Design review: a 64-residue minibinder against the TonB C-terminal domain-containing protein from Spirosoma

Target, which may be one domain of a longer protein: MLYHYSRLTFSQLYNSTMTPSQSNTGAINPVFPGGALALQRFVDQTKQPVSPPASETVFVEFVVNVDGSVSDYTVLKGAGMEADLEAVRIVSIMPEWTPGTIDGEPARFKFVLPIPFKD
Starting binder: MKIRKVKINFQGKEKEADLEEEDDERVISVKYLAERNGKTVLVEAHFFKRGKDFKFFGESEPIL

Modelled complex:
């Protein structure tokens, strides 16, 4: 099955002022230690150059287990052998996440992470 | 401490989203419903601010 990550940019979809609000939802998705900003920094700091240089993004899918461990790495969209291997390596050395829950019960979640490789 | 709820227009609908902000960095996290094999799941998508644009940064959903 071809996995398609053709998404509109947030700026094309965003058309409102930001205001503080409150929400009561039953679902909590898994969180990388330190949050989404820390995840972005982890990728940037861990990523090694690849040869030949890729100009595309690798999309890696993995599972965050109920204990926060990461497993079942799959390249959904590749950008060349070295880039794909490096993307999997980055995911394989992640610290434990805060596991996600559904209605207060720990559950397994899949996460799709774009890892860009540019000259 | 840096995460708060905000309302945004996402795909033509008002949605509550999480805003994670530190210094000049910003991530918007949006939850939306999707169908997987006849079941409805809640997907959380993350967009990272890069310059003046937001770029897709990842998404997660429960495994059914």
């Amino acid at each position: 099955m071809l996995y398609h990550y053709s998404r509109l940019t947030f700026s094309q979809l965003y058309n409102s002022t930001m205001t503080p609000s409150q929400s009561n939802t039953g679902a909590i998705n898994p969180v990388f230690p330190g949050g989404a900003l820390a995840l972005q920094r982890f990728v940037d700091q861990t990523k090694q150059p690849v040869s030949p240089p890729a100009s595309e993004t690798v999309f890696v899918e993995f599972v965050v287990n109920v204990d926060g461990s990461v497993s079942d790495y799959t390249v959904l969209k590749g950008a060349g052998m070295e880039a794909d291997l490096e993307a999997v390596r980055i995911v394989s050395i992640m610290p434990e996440w805060t596991p996600g829950t559904i209605d207060g019960e720990p559950a397994r979640f899949k996460f799709v992470l774009p890892i860009p490789f540019k000259d | 401490m840096k995460i708060r709820k905000v309302k945004i227009n996402f795909q033509g609908k008002e949605k509550e989203a999480d805003l994670e902000e530190e210094d000049d960095e910003r991530v918007i996290s949006v939850k939306y419903l999707a169908e997987r094999n006849g079941k409805t799941v809640l997907v959380e998508a993350h967009f990272f601010k890069r310059g003046k644009d937001f770029k897709f940064f990842g998404e997660s959903e429960p495994i059914l």

TonB proteins carry energy across the bacterial cell envelope to transporters in the outer membrane. Every structure and every binding result below was computed with a structure prediction model; none was measured in an assay.

The site on the target has three parts. One helix presents F10, L13, Y14 and T17, and leads into a loop around M18 and T19. A second helix offers A36, L37, Q40 and R41. Alongside them runs an edge strand, F109 to V112, followed by L113 and P114. The surface is therefore largely hydrophobic, with positive charge at R41, R108 and K110. The starting binder is a small five-stranded protein. Its last strand pairs backbone to backbone with the target's edge strand through E59, E61 and I63, while its second and third strands place acidic residues near the second helix.

1. K7I, in the binder's first strand, performed about level with the parent sequence in silico, and the parent was kept. K7 had paired through its backbone with the target's T19 and rested its side chain on S21. I7 lay against L13 instead. The whole placement moved, with N9 now pairing with T9 through the backbone and D53 forming a salt bridge with R7. New contacts probably made up for the lost ones.

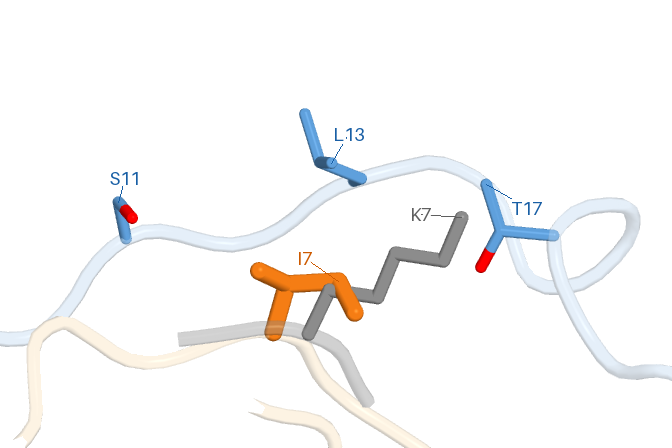
Close-up of K7I, with the old side chain in gray, the new one in orange and the target's S11, L13 and T17 in blue; the old binder is laid onto the new pose. These views use one predicted model apiece and draw its polar contacts as dashes; only those that persist from model to model count as bonds in the text.

2. F47Y+F57Y, in the fourth and fifth strands, underperformed the parent sequence in silico and was not kept. F47 had lain against the target's F10, but Y47 made only slight contact with S6. F57 had covered A36, L39 and Q40, and Y57 kept A36 alone. With the binder shifted, E44 gained a hydrogen bond to N29. The lost hydrophobic contact likely cost more than that bond returned, though the pair cannot be split.

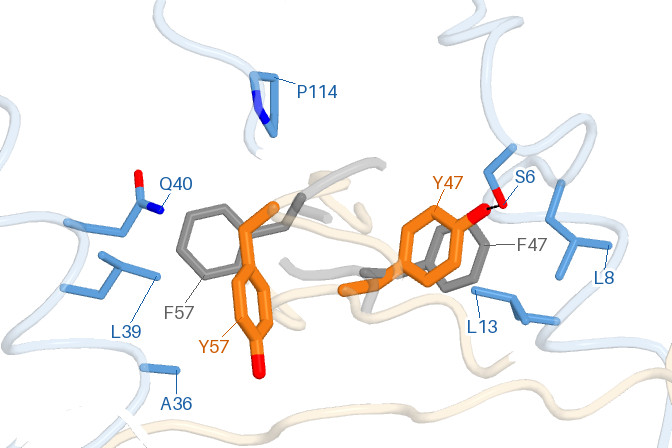
Close-up of F47Y and F57Y beside the target's S6, L8, L13, A36, L39, Q40 and P114.

3. K5P+F47Y joined an edit in the first strand to one in the fourth. There was no real difference in predicted binding, so the parent sequence stayed. K5 had touched the target's T19 to S23 stretch only lightly, and P5 had no lasting contact. Y47 this time stayed against F10, as F47 had. In the shifted placement L33 reached M18, and T40 bonded to the backbone of Q22 and paired with N24, while F56 lost Y5. These gains and losses may simply have balanced.

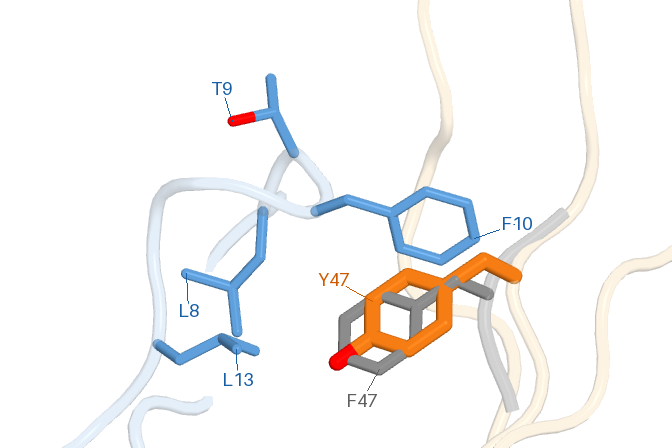
Close-up of F47Y beside the target's L8, T9, F10 and L13.

4. E20D+L42V, in the second and fourth strands, was predicted to weaken binding, and neither edit was carried forward. E20 had lain along the target's G35, A36 and L37, its side chain bonded to the backbone of A36 and L37. D20 held none of this. Aspartate has the same charge but is shorter, so reach is a plausible reason. L42 had brushed A27 and N29, and V42 only N24. Elsewhere V27 lost L37, S60 lost its backbone bond to N29, and R36 came near the like-charged K110. E44 did gain a bond to N29, and E59 came to rest on V112.

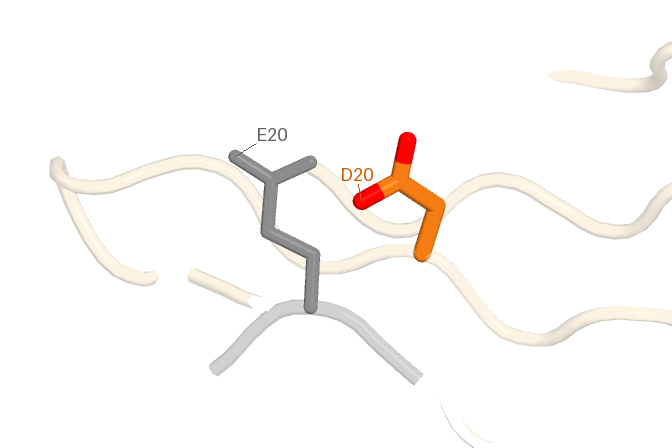
Close-up of E20D, the old binder laid onto the new pose, with no target residue close enough to be drawn.

5. K5Y+I8Q+E16L, spread over the first two strands, did worse in silico than the parent sequence, which was retained. Y5 found the target's M18, where K5 had made only light contacts. I8 had rested on F10, a contact Q8 lost. E16 had bonded to S21 and S23 and lain against Q22, whereas L16 turned to Y14 and T17. F56 also lost Y5. Swapping hydrophobic isoleucine for polar glutamine beside F10 may have hurt, but three edits moved together.

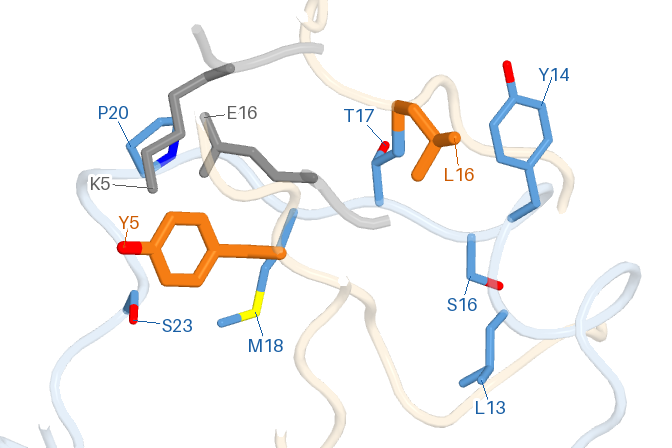
Close-up of K5Y and E16L, the old binder laid onto the new pose, beside the target's L13, Y14, S16, T17, M18, P20 and S23.

6. E22K, a single edit in the second strand, was predicted to weaken binding, so E22 remained. E22 had formed a salt bridge with the target's R41. K22 put a second positive charge beside that arginine, and repulsion is the likely reason for the result. The placement moved, and H46 lost its contact with F111.

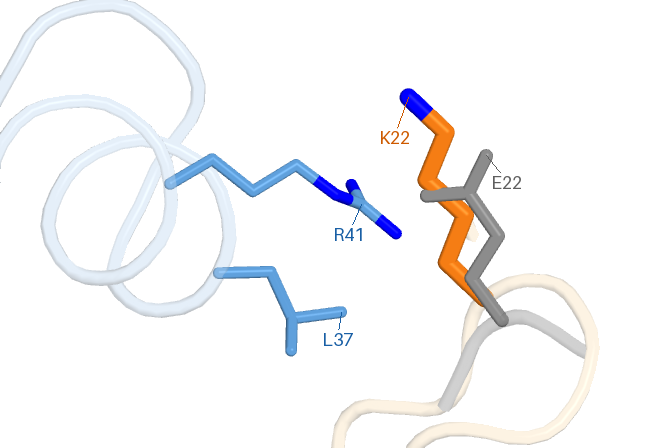
Close-up of E22K, the old binder laid onto the new pose, beside the target's L37 and R41.

7. E59K, in the fifth strand, outperformed the parent sequence in silico and was carried forward. E59 had bonded to the target's Y3 and formed a salt bridge with R7, and K59 gave up both. It kept the backbone pairing with V112 and laid its side chain against that valine. The binder shifted, D23 gained a salt bridge with R41, and E61 lost the one it had with K110. Lysine's long hydrocarbon chain may suit V112, but the contacts do not fully account for the gain.

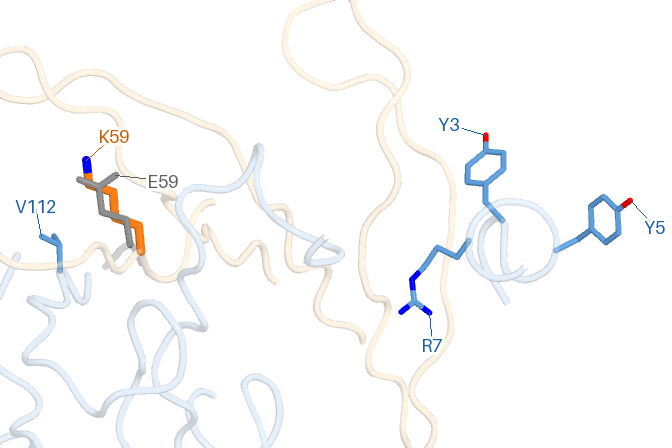
Close-up of E59K beside the target's Y3, Y5, R7 and V112.

8. L33T+L42K+F57N, in the third, fourth and fifth strands, fell far below the parent sequence in silico and was dropped. In the parent, L33 sat loosely near the target's S23 and T25, L42 lay on A27, and F57 covered L39 and Q40. The model offered no placement of this variant reliable enough to read new contacts from. All three edits replaced hydrophobic side chains with polar ones, which is a likely common cause, though their shares are unknown.

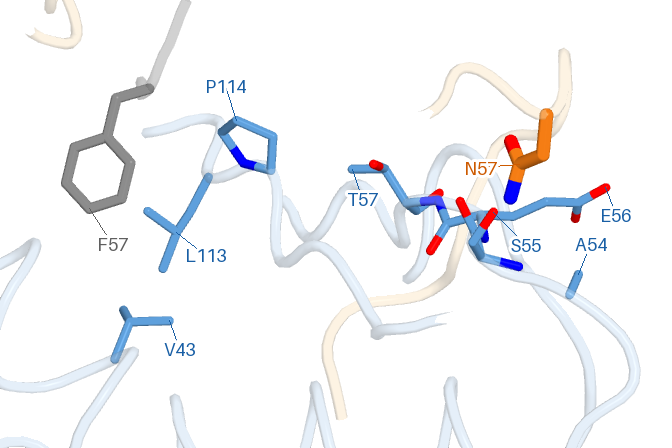
Close-up of F57N, the variant laid onto the earlier design's pose, beside the target's V43, A54, S55, E56, T57, L113 and P114.

9. V41H+G58F, in the fourth and fifth strands, was predicted to bind far more weakly than the parent sequence, which stayed in place. V41 had no lasting contact with the target, and G58 ran lightly past F111, V112 and P114. Again the model could not place the variant dependably, so its contacts cannot be compared. A large phenylalanine where glycine had sat close to the target's strand may not fit, but the pair was not separated.

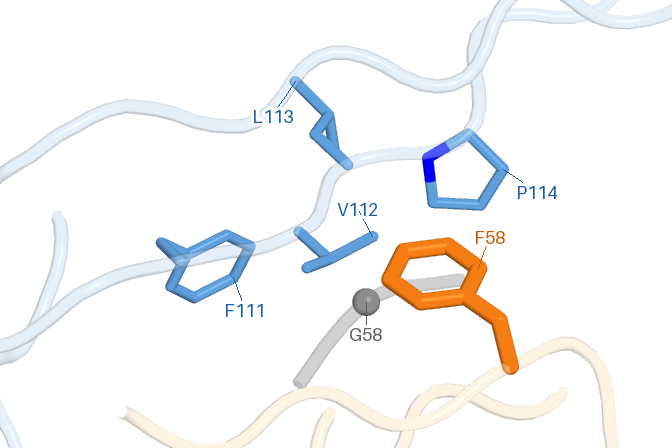
Close-up of G58F, the variant laid onto the earlier design's pose, beside the target's F111, V112, L113 and P114.

10. H46D, alone in the fourth strand, underperformed by a wide margin in silico, and H46 was kept. H46 had rested against the target's A36 and F111, and D46 touched nothing steadily. As the binder moved, D23 lost its salt bridge with R41 and S60 lost P30. A small, negatively charged side chain is probably a poor match for that hydrophobic pair.

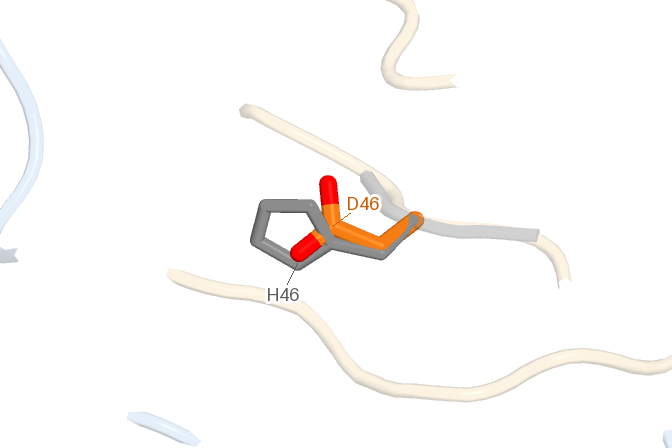
Close-up of H46D, the old binder laid onto the new pose, with no target residue close enough to be drawn.

11. L42R+F56L+E61L, one edit in the fourth strand and two in the fifth, was predicted to weaken binding and went no further. L42 had lain on the target's A27, while R42 made only loose contacts from N24 to N29. F56 had covered F59 and P114, and L56 kept just P114. L61 held the backbone pairing with K110 but lost E61's side-chain contact there. K59 also came off V112, and S60 off P30. Leucine's smaller size could explain the loss of F59, though no single edit can be blamed.

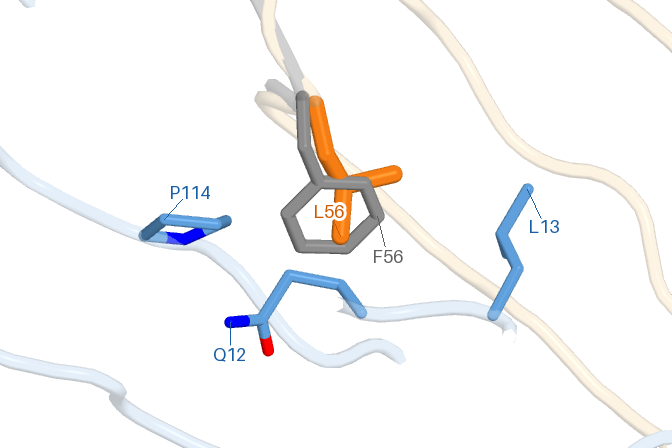
Close-up of F56L, the old binder laid onto the new pose, beside the target's Q12, L13 and P114.

12. E21K+L42D, in the second and fourth strands, underperformed the parent sequence in silico, and both edits were left behind. D42 did make contacts: it bonded to the target's T25 and lay against T25 and A27, where L42 had met A27 alone. K31 also bonded to the backbone of A27. E21 had only grazed L37, and K21 had no firm contact. In the new placement, however, E22, D23 and E25 all lost their salt bridges with R41, and R26 came near it. Losing that cluster of opposite charges probably outweighed the gains.

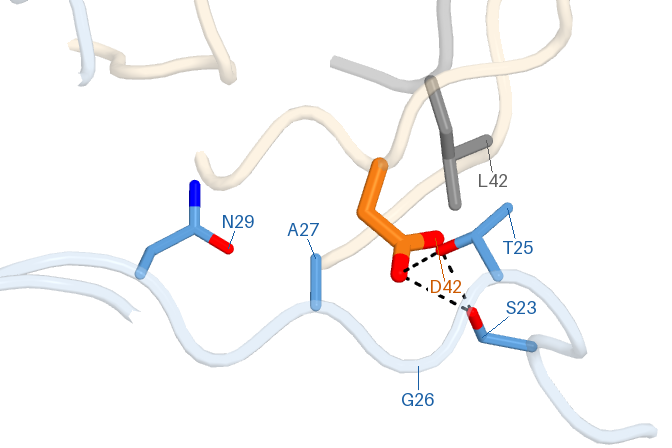
Close-up of L42D, the old binder laid onto the new pose, beside the target's S23, T25, G26, A27 and N29.

13. D18I+F57L, in the second and fifth strands, was predicted to strengthen binding, and both edits joined E59K in the parent sequence. D18 had no lasting contact, whereas I18 lay against the target's T17. L57 kept Q40 but gave up L39, and the placement shifted. Replacing an idle charge with a hydrophobic side chain at position 18 is the likelier source of the gain, but neither edit was tested alone.

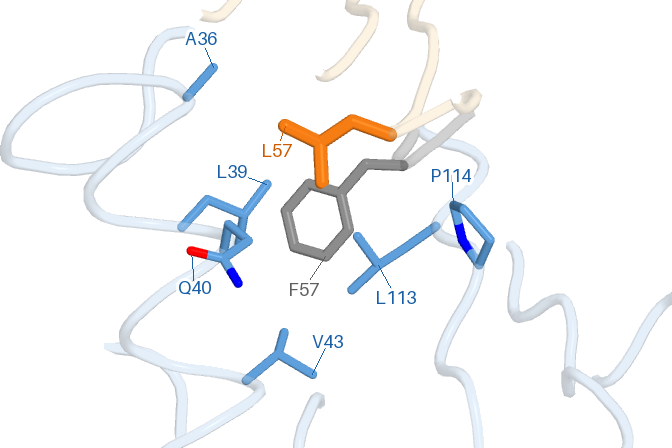
Close-up of F57L beside the target's A36, L39, Q40, V43, L113 and P114.

14. K5P+F47Y+F48L, in the first and fourth strands, outperformed the parent sequence in silico, and all three edits were carried forward. Little changed at the interface. P5 rested on the target's T17 just as K5 had, position 47 had no firm contact before or after, and L48 lost only F48's slight touch on L37. The contacts do not explain the improvement, and it cannot be assigned to any one edit.

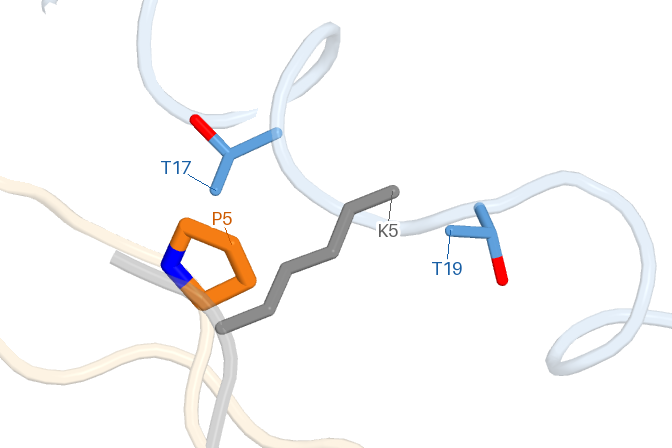
Close-up of K5P beside the target's T17 and T19.

15. I18F, a lone edit in the second strand, did worse in silico than the parent sequence, so I18 stayed. I18 had by now settled against the target's Y14, T17 and M18, and F18 kept none of them. M1 also lost L37, and E20 lost F10 and A36. The larger aromatic ring probably does not fit the space that isoleucine fills.

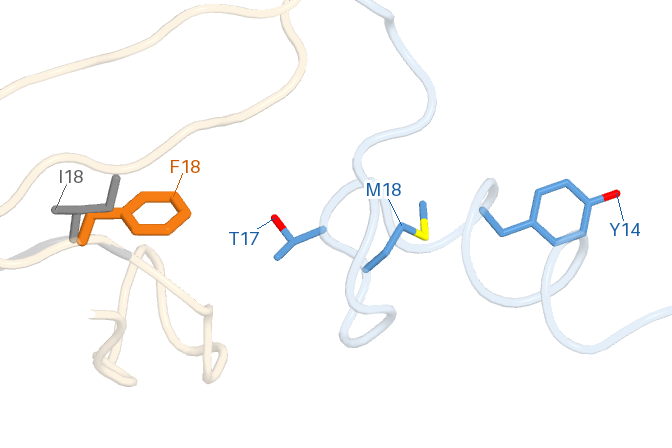
Close-up of I18F beside the target's Y14, T17 and M18.

16. E22Q+E44K, in the second and fourth strands, was predicted to bind far more weakly, and the parent sequence was kept. E22 had formed a salt bridge with the target's R41, lain against it and bonded to it through its own backbone. Q22 held none of these. E44 had bonded to Y14 and touched N29, and K44 kept only N29. The binder moved, M1 lost L37, E20 lost F10, and I3 went from F10 to M18. Loss of the negative charge facing R41 is a probable contributor, though E44K may share the blame.

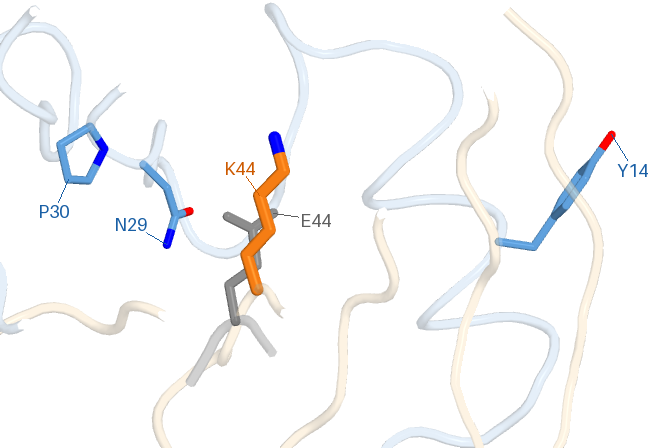
Close-up of E44K beside the target's Y14, N29 and P30.

17. E20H+E22T+K59H, two edits in the second strand and one in the fifth, fell far short of the parent sequence in silico and was rejected. H20 lost the contacts with the target's F10, G35 and A36 and the bonds to the backbone of A36 and L37. T22 lost everything E22 had made with R41. H59 kept both the pairing and the side-chain contact with V112. M1, I3 and I18 lost L37, F10 and Y14 in turn, while E61 gained a salt bridge with K110. The damage therefore probably lies with the two lost glutamates.

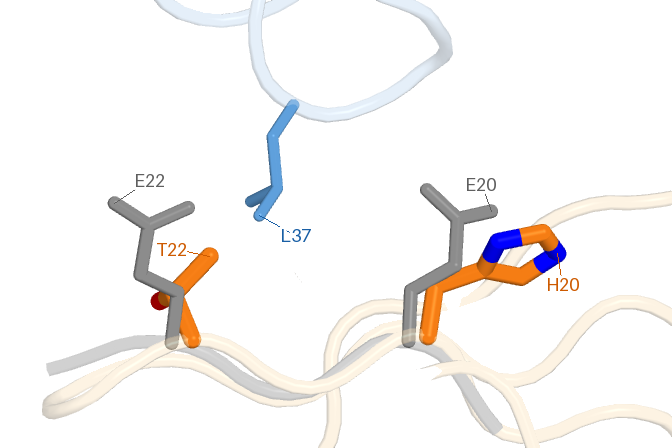
Close-up of E20H and E22T, the old binder laid onto the new pose, beside the target's L37.

The best design overall is the parent sequence left standing after the last variant. It carries K5P, D18I, F47Y, F48L, F57L and E59K, and is predicted to bind far better than the starting binder, with an interface the model places confidently.

Final binder: MKIRPVKINFQGKEKEAILEEEDDERVISVKYLAERNGKTVLVEAHYLKRGKDFKFLGKSEPIL

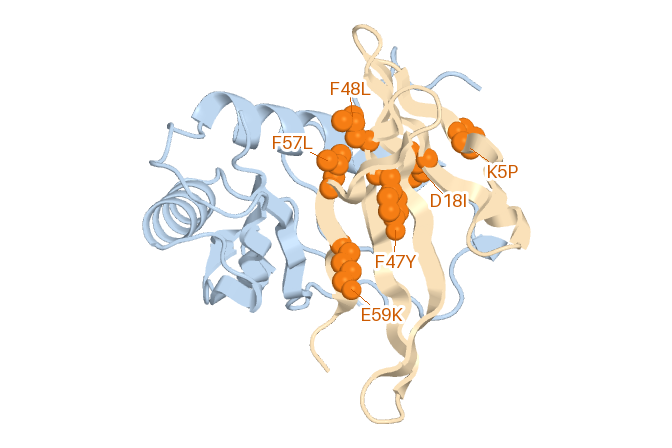
The whole final complex, with the target in pale blue, the binder in pale orange and the side chains that differ from the start as orange spheres.

What this target wants from a binder, as far as the predictions go, is negative charge around R41, hydrophobic side chains of the right size over the helices, and a last strand that pairs with its edge strand.

The firmest lesson concerns position 22. Glutamate is favored there, since lysine alone weakened predicted binding, and glutamine and threonine both appeared in variants that fell far behind. D23 and E25 also reach R41 in the best design. At position 20 the predictions favor glutamate, with its length as well as its charge: aspartate and histidine both lost the contacts with the second helix, though always alongside other edits.

Position 18 favors a mid-sized hydrophobic residue. Isoleucine arrived with a partner edit, but phenylalanine alone was worse. H46 is best kept over A36 and F111, and aspartate there should be avoided. Leucine looks the safest choice at position 42 near A27, because valine, lysine, arginine and aspartate all came in losing variants, none of them tested alone. At position 57 leucine is favored over tyrosine or asparagine, with the same caution.

Along the last strand, the backbone pairing of positions 59, 61 and 63 with V112, K110 and R108 is worth preserving. Lysine at 59 is well supported by its own test. G58 is better left small, although phenylalanine there was tried only with V41H. Positions 5 and 47 appear more tolerant: proline and tyrosine are accepted there, but the contacts do not show why they accompany a gain.